Engineer: The target is the MglB protein from Dictyoglomus.

Target sequence: MDEREQLLSLIISLEDQEEIERYLGQFLNESKAKAALLVDKSGTVIGGKGTASQFDFVTISALAAGAFSATQELAKLLGEEEFSLIFHQGKRNHLHISHIEKQVLLLVIFDDSTTLGMVRLFAQKACQNLAEIIKKIREKQKELPQVEIQFGDVEDFFKK

Starting minibinder: SDKKVAHEMLKNIQEFVKEIKENPDPEKENEKYKKFLKLMALNSQYLSPDLRKKIEKIIQKVDQGEDPFDVLREVYEFLKKIYLQ

A model of the two together, with the target as the first chain:
Amino acid sequence: MDEREQLLSLIISLEDQEEIERYLGQFLNESKAKAALLVDKSGTVIGGKGTASQFDFVTISALAAGAFSATQELAKLLGEEEFSLIFHQGKRNHLHISHIEKQVLLLVIFDDSTTLGMVRLFAQKACQNLAEIIKKIREKQKELPQVEIQFGDVEDFFKK
Amino acid sequence: SDKKVAHEMLKNIQEFVKEIKENPDPEKENEKYKKFLKLMALNSQYLSPDLRKKIEKIIQKVDQGEDPFDVLREVYEFLKKIYLQ
């Protein structure tokens, strides 16, 4: 199976989710960013942390994935494999995008309570840790799926 | 494929059920079910749009006051149908 046609699906376990959220939380504490989202290339939210009630993270993630795809095509036309910095500066809110292992995106929303430099520094650290988790998830998906669903055990649980 | 997604989500449920049975915590079980149902909503994004909408409606019943245990049972039955077709 071609890794470039790899599954867009990143089905995660509860343990994976908890680990992702821990690293995103650490990132937010260190960088002082407002929100951080881990998003696959199709725009599906894998995990997120930060001020959820202010932003529509589902829509932001979908649009950011499309914008990233277009930006990569633009980089190729300029003879670049990808841009080293993808940053959208607004009047109040800013968006930084990191590409993790050519598989997922880290979206960072921040304002002037921090700086792009701080965000970039701690995003690099977060991306290294998150890349390891993503690799583990992908390796689990490549293994032979010999785990049978014990329907009887699950159904007995729900009877009580 | 929807079957593959359902298979992985059923594995999530089986692991969660095992954890609850082995580590009972009556005071925090509702919180654990609600957190797990958020994981189900997250992973359901990989289902086809019609199936995703249906399972999201089931999960939203928690916000409508339904018992998270009963909601999880309904999610399980929905995923089982997809997987076994």
């Amino acid at each position: 199976m071609d890794e470039r046609e790899q599954l867009l699906s990143l089905i995660i376990s509860l343990e994976d989710q908890e680990e992702i959220e821990r690293y995103l939380g650490q990132f937010l504490n260190e960088s002082k960013a407002k929100a951080a989202l881990l998003v696959d290339k199709s725009g599906t939210v894998i995990g997120g942390k930060g001020t959820a009630s202010q932003f529509d993270f589902v829509t932001i993630s979908a649009l950011a994935a499309g914008a990233f795809s277009a930006t990569q095509e633009l980089a190729k036309l300029l003879g670049e494999e990808e841009f080293s910095l993808i940053f959208h500066q607004g009047k109040r809110n800013h968006l930084h995008i990191s590409h993790i292992e050519k598989q997922v995106l880290l979206l960072v929303i921040f304002d002037d309570s921090t700086t792009l430099g701080m965000v970039r520094l701690f995003a690099q650290k977060a991306c290294q840790n998150l890349a390891e988790i993503i690799k583990k998830i992908r390796e689990k998906q490549k293994e032979l799926p010999q785990v049978e669903i014990q329907f009887g055990d699950v159904e007995d649980f729900f009877k009580k | 494929s929807d079957k593959k997604v359902a298979h992985e989500m059923l594995k999530n449920i089986q692991e969660f059920v095992k954890e609850i049975k082995e580590n009972p915590d009556p005071e925090k079980e509702n919180e654990k079910y609600k957190k797990f149902l958020k994981l189900m909503a997250l992973n359901s994004q990989y289902l086809s749009p019609d199936l995703r909408k249906k399972i999201e409606k089931i999960i939203q019943k928690v916000d409508q006051g339904e018992d998270p245990f009963d909601v999880l049972r309904e999610v399980y039955e929905f995923l089982k149908k997809i997987y076994l077709q």

Analyst: All structures and outcomes here are computed, so better and worse refer to predictions, not measured affinities.

Engineer: If the binder substitutions F16N and N43M were made, would binding suffer?

Analyst: Yes, it is predicted to suffer. In the binder's second helix, N43 lies against target I11 and hydrogen-bonds to the backbone of target I12. Methionine loses both and touches target L10 instead. Position 16 only grazes target L14 either way. The lost backbone bond is a plausible cause, but the two substitutions are not separated.

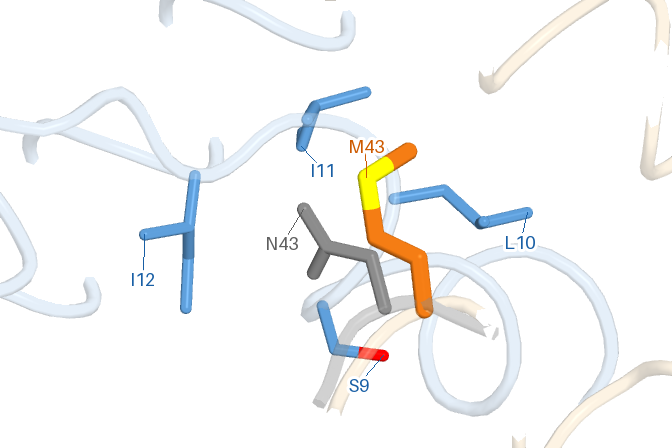
N43M near target S9, L10, I11 and I12, with the old side chain gray, the new one orange and target residues blue. These views use one predicted model apiece and draw its polar contacts as dashes; some don't hold up in repeat predictions, and the text doesn't count them.

Engineer: Should I prioritize V62A with F69K?

Analyst: There is no particular reason to; predicted binding is about the same. Binder position 62, in helix 3, has no lasting target contact with either side chain. In helix 4, F69 rests on target F157, F158 and K160. Lysine keeps both phenylalanine contacts and trades K160 for a hydrogen bond to the F157 backbone.

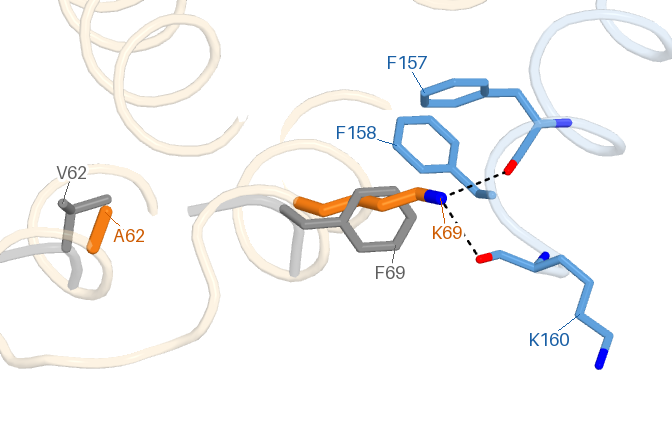
F69K, from the variant with V62A, near target F157, F158 and K160.

Engineer: True or false: compared with the running best, N12V with F69K changes binding very little.

Analyst: True, as modelled. Binder N12, in helix 1, hydrogen-bonds to the backbone of target I12, whereas valine packs against target I12 and S13. K69 behaves as before. Nearby, binder M9 gains target I11 while binder V5 loses it, so the gains and losses may cancel.

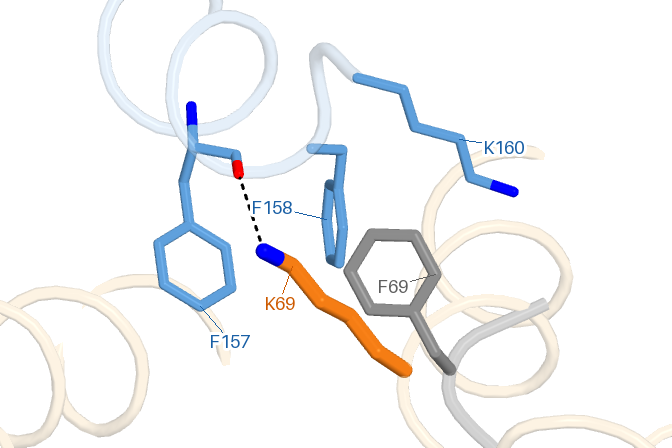
F69K beside target F157, F158 and K160.

Engineer: Does F69K alone weaken or strengthen the grip?

Analyst: Neither; the predicted grip is essentially unchanged. Lysine again meets target F157 and F158 and bonds to the F157 backbone. Its long carbon stem can probably stand in for the ring here.

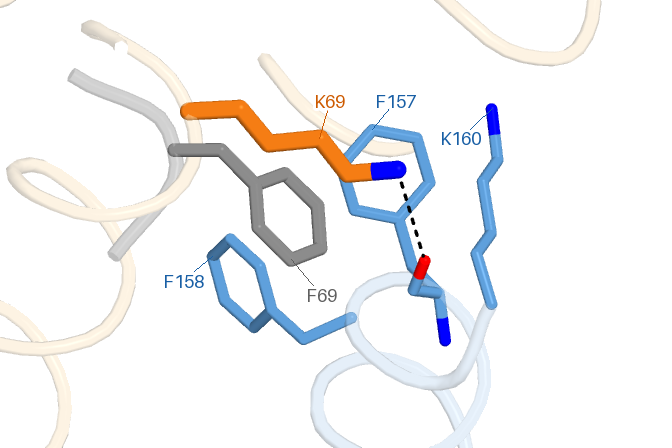
F69K on its own, with target F157, F158 and K160.

Engineer: What happens to binding if we go with V17F and Y33F?

Analyst: It is expected to get weaker. Both binder residues sit against target F157. F17 extends to target V154 and F158, and F33 keeps its contact, but binder K21 comes off F157. The bigger ring may crowd this patch, or the tyrosine hydroxyl may matter. Either way, a wider reach does not guarantee a better fit.

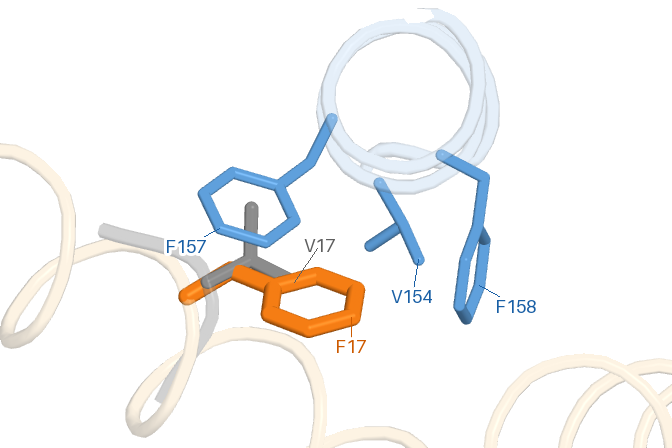
V17F with target V154, F157 and F158.

Engineer: Would K11H hurt binding?

Analyst: No, predicted binding actually improves. In binder helix 1, K11 lies along target V147 and I149, while histidine contacts L144 and V147. Binder H7 also gains target P145, and binder E8 gains L144. A compact, largely uncharged ring probably suits this hydrophobic stretch better than a flexible, charged lysine. K11H is carried into the running best.

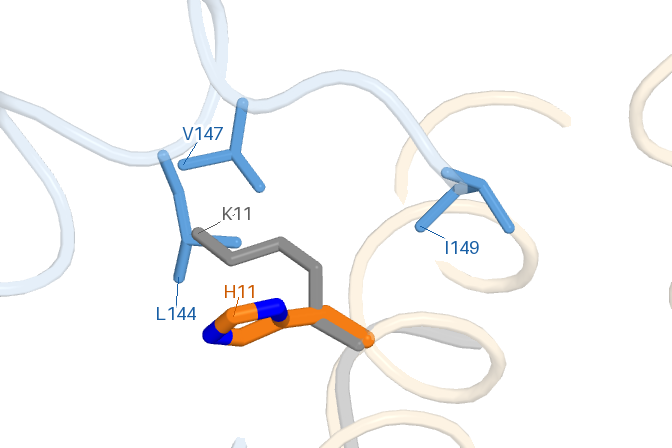
K11H with target L144, V147 and I149.

Engineer: Is H7L with F69K worth prioritizing?

Analyst: Not particularly; computed binding holds level. Binder H7 touches target L144, P145 and I149 and hydrogen-bonds to the V147 backbone. Leucine keeps only I149, and K69 makes its usual exchange. This suggests that the other contacts of H7 are dispensable.

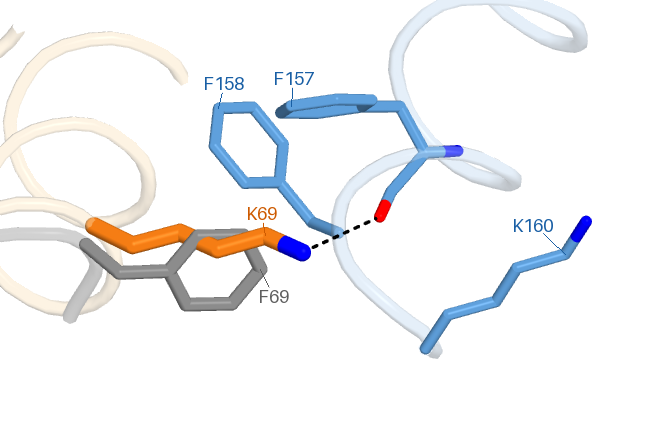
F69K next to target F157, F158 and K160.

Engineer: True or false: E8L makes little difference to binding.

Analyst: True, in the predictions. Binder E8 already leans on target I11 and L144, and leucine keeps both while adding target Q141. The carbon portion of glutamate may supply all the packing this site rewards.

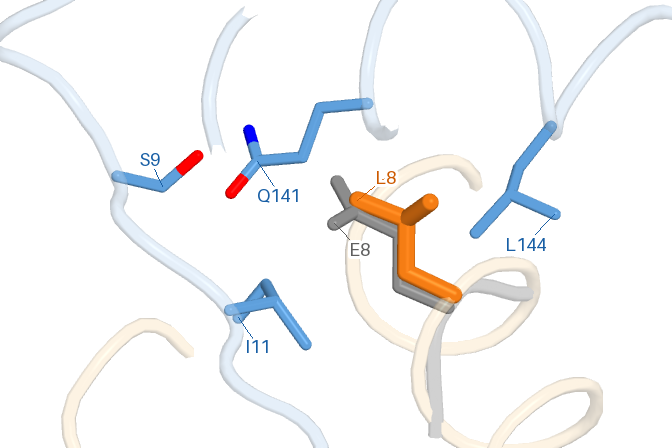
E8L among target S9, I11, Q141 and L144.

Engineer: Do V5T and L39V together loosen or tighten the grip?

Analyst: They tighten it, as modelled. Binder V5 packs against target I11, which threonine only brushes. In helix 2, L39 covers target I12, S13, L14 and Q17, and valine keeps all but S13. Binder N12 now touches S13 and bonds to the target I12 backbone, and binder F16 meets L14. A shorter side chain at 39 may let this loop settle closer, though the credit belongs to the pair. Both join the running best.

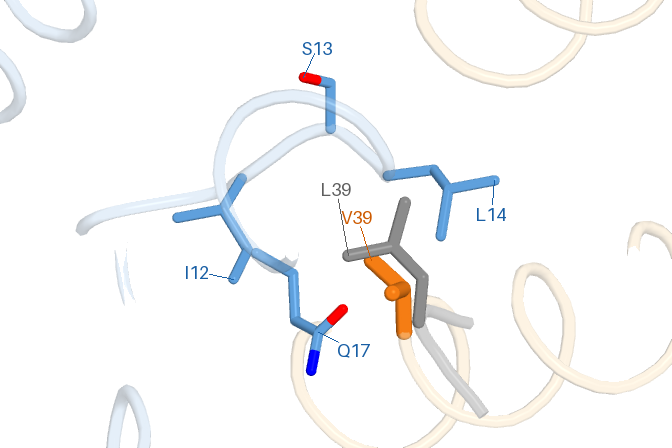
L39V with target I12, S13, L14 and Q17.

Engineer: What happens with K4T and K35E?

Analyst: Nothing much; predicted binding is roughly unchanged. Binder K4 loses its contact with target Q6 on becoming threonine. Binder K35 by now only skims target L14 and E18, and glutamate skims L14 and Q17. Such slight contact may explain why reversing the charge is tolerated.

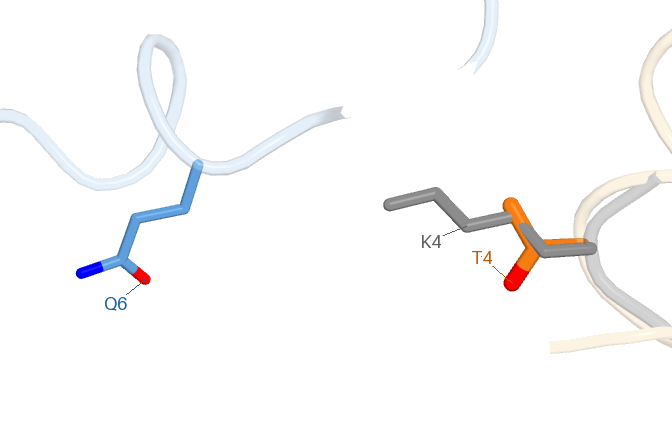
K4T near target Q6.

Engineer: If Y46K and R73K were made, would binding suffer?

Analyst: Yes, the predictions say it would. Binder Y46, in helix 2, nestles among target S9, L10, I11 and T44, hydrogen-bonding to D40 and the L10 backbone. Lysine retains only the packing against S9 and I11. At binder position 73, lysine still touches target F158 but loses arginine's bond to its backbone. Either loss could contribute.

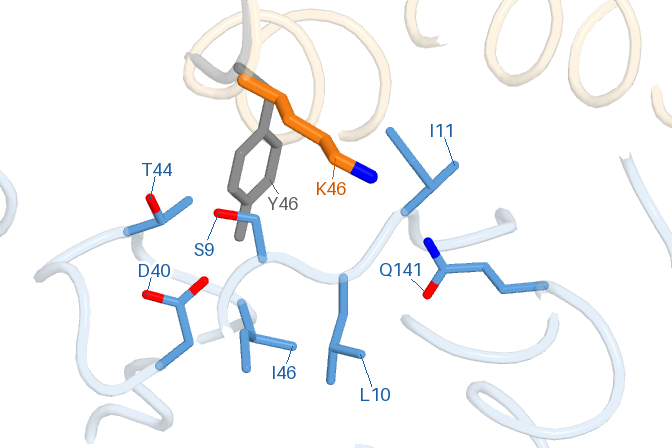
Y46K with target residues including S9, L10, I11, D40 and T44.

Engineer: Should I prioritize Y46K by itself?

Analyst: No, deprioritize it; predicted binding falls. This time lysine keeps the tyrosine's packing partners and forms a salt bridge with target D40, but the bond to the target L10 backbone is gone. Some helix 1 contacts also slip. I infer that charge pairing cannot replace a rigid ring with a well-placed hydroxyl.

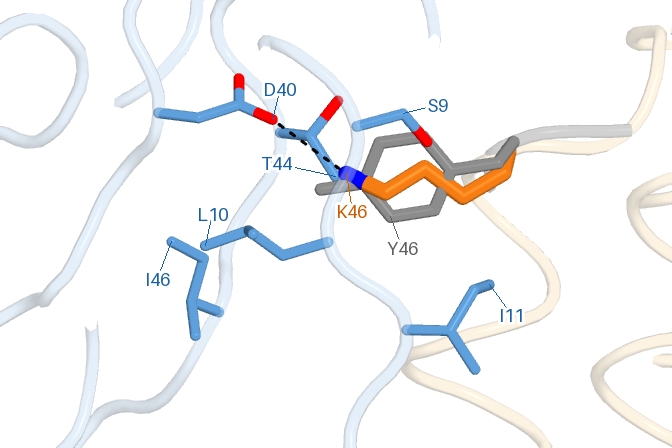
Y46K alone, with target S9, L10, I11, D40, T44 and I46.

Engineer: True or false: E8L with Y83V leaves binding much as it is.

Analyst: True, as computed. Binder L8 keeps target I11 and L144 and replaces glutamate's hydrogen bond to Q141 with packing. At the end of helix 4, valine gives up the contact of Y83 with target F151. Binder H11 gains bonds to the backbones of target L144 and V147, which may compensate.

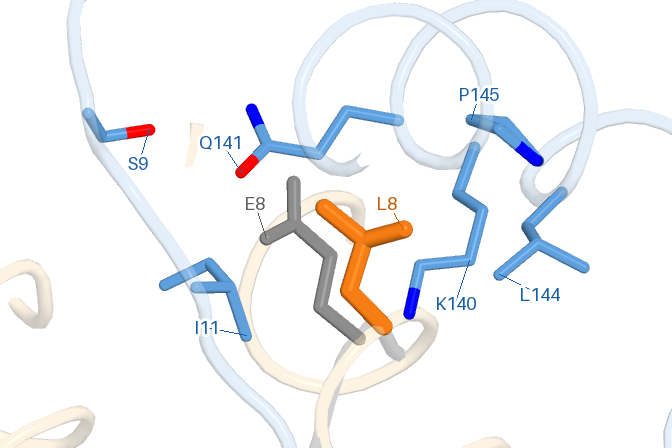
E8L with target residues including I11, Q141 and L144.

Engineer: Does L10Y weaken or strengthen the grip?

Analyst: It weakens the predicted grip. Binder L10, in helix 1, rests on target I149. Tyrosine keeps that, reaches F151 and V154, and bonds to the Q150 backbone. However, binder H7, H11 and N12 come away from target L144, V147 and S13, respectively. The bulky ring may gain its contacts by disturbing its neighbours' fit.

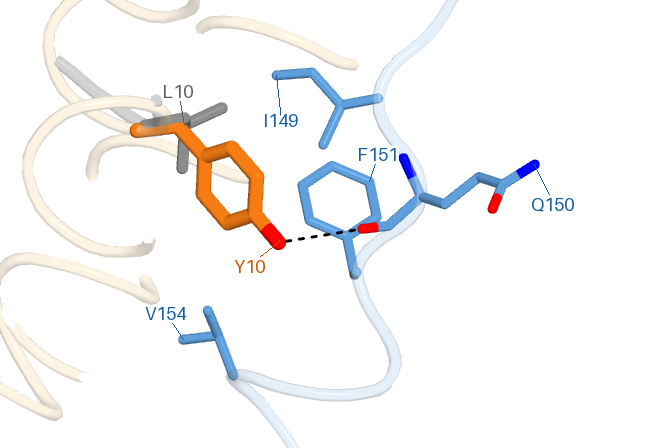
L10Y with target I149, Q150, F151 and V154.

Engineer: What happens to binding with I13F and K21Y?

Analyst: It stays about level in the predictions. Binder I13 scarcely reaches target V154, whereas phenylalanine packs against V154 and F158. Binder K21 lies on target F157, but tyrosine finds no consistent partner. The gain and loss may offset each other.

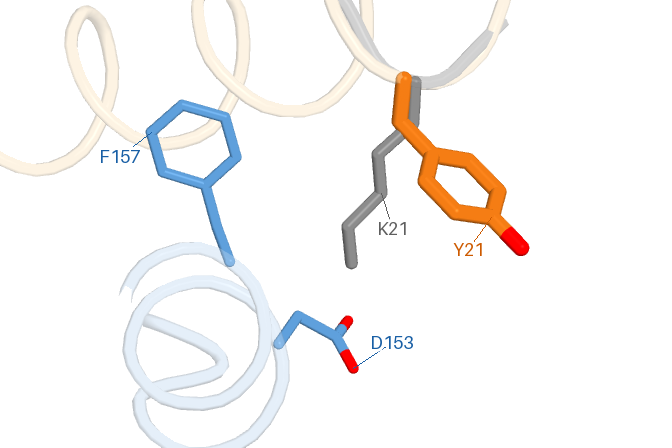
K21Y near target D153 and F157.

Engineer: Would binding suffer with K4M and N12V?

Analyst: No, it is predicted to improve. Binder position 4 loses target Q6. Binder V12 gives up the bond to the target I12 backbone and packs on I12 and S13. Binder M9 gains target I11, and H11 gains target I149 and a bond to the V147 backbone. Hydrophobic packing may suit this loop, but N12V with F69K made no difference earlier, so K4M or the intervening substitutions may matter. Both are carried into the running best.

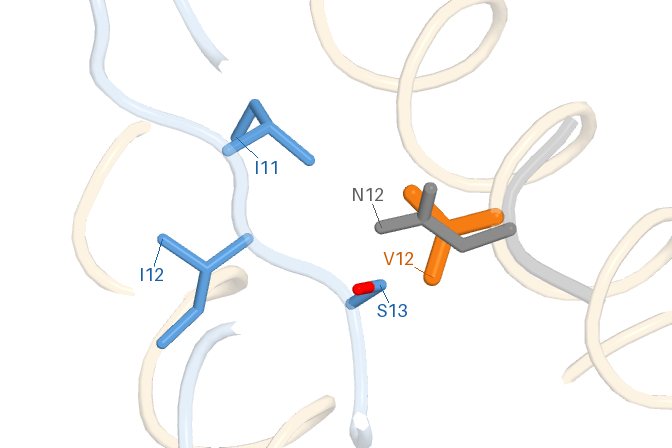
N12V with target I11, I12 and S13.

Engineer: Should Q14S with Y46L be a priority?

Analyst: No; modelled binding falls. Binder Q14 packs against target Q150 and V154 and bonds to the Q150 backbone, while the short serine only grazes V154. Leucine at binder position 46 keeps target S9 and I11 but loses L10, T44 and D40, hydrogen bond included. That fits a preference for tyrosine, although Q14S may share the blame.

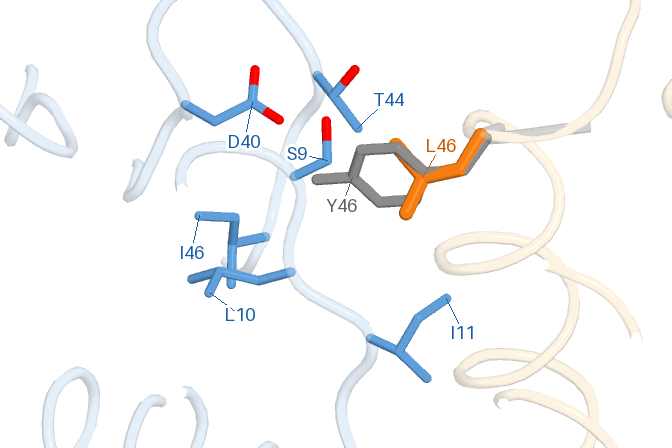
Y46L with target S9, L10, I11, D40, T44 and I46.

Engineer: True or false: E19D with R73M changes binding very little.

Analyst: True, as predicted. Neither acid at binder position 19 engages the target steadily. Methionine at 73 stays against target F158 without arginine's backbone bond, which suggests that bond is not essential.

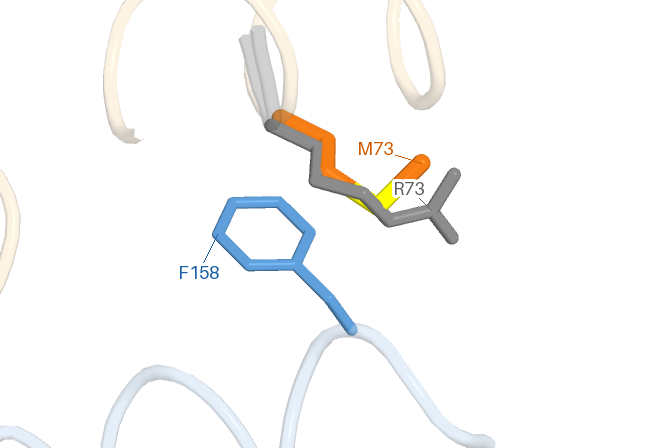
R73M beside target F158.

Engineer: Which design is best overall?

Analyst: The one carrying K4M, V5T, K11H, N12V and L39V. It is predicted to bind far better than the start, with a confidently modelled interface.

Final sequence: SDKMTAHEMLHVIQEFVKEIKENPDPEKENEKYKKFLKVMALNSQYLSPDLRKKIEKIIQKVDQGEDPFDVLREVYEFLKKIYLQ

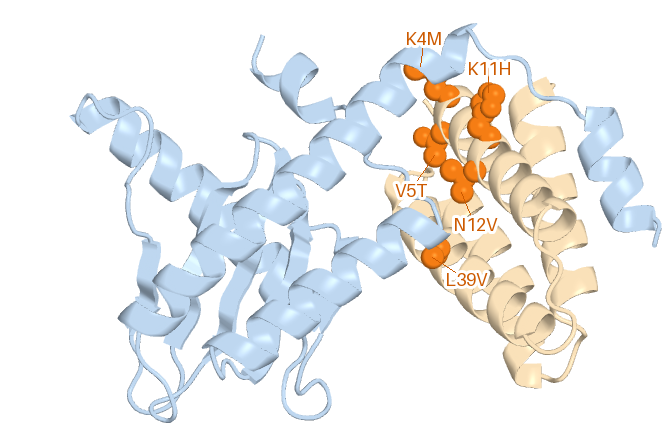
The final complex, with the target pale blue, the binder pale orange and side chains that differ from the start as orange spheres.

Engineer: What does this target want from a binder?

Analyst: The predictions favor a close fit to three regions. Around target S9 to L14, D40 and T44, they favor tyrosine at binder position 46, for its ring and hydroxyl. Binder N43 bonds to the target backbone there, and valines at 12 and 39 supply compact packing, though those three positions change only in paired substitutions.

Along target L144 to Q150, they favor histidine over lysine at binder position 11 and leucine over tyrosine at 10, with binder Q14 reaching the backbone.

Target F151, V154, F157 and F158 meet largely hydrophobic surfaces from binder V17, I20, Y33, L72 and Y76. Binder Y76 and K80 also pair with target E155, though neither is varied. Binder positions 8, 69 and 73 appear to accept charged or hydrophobic side chains that preserve the packing.

The predictions argue against replacing Y46 or adding bulk at binder position 10, and less directly against bulk at 17 or removing the backbone bonds from 14 and 43. An added contact appears to help only when the surrounding fit survives it.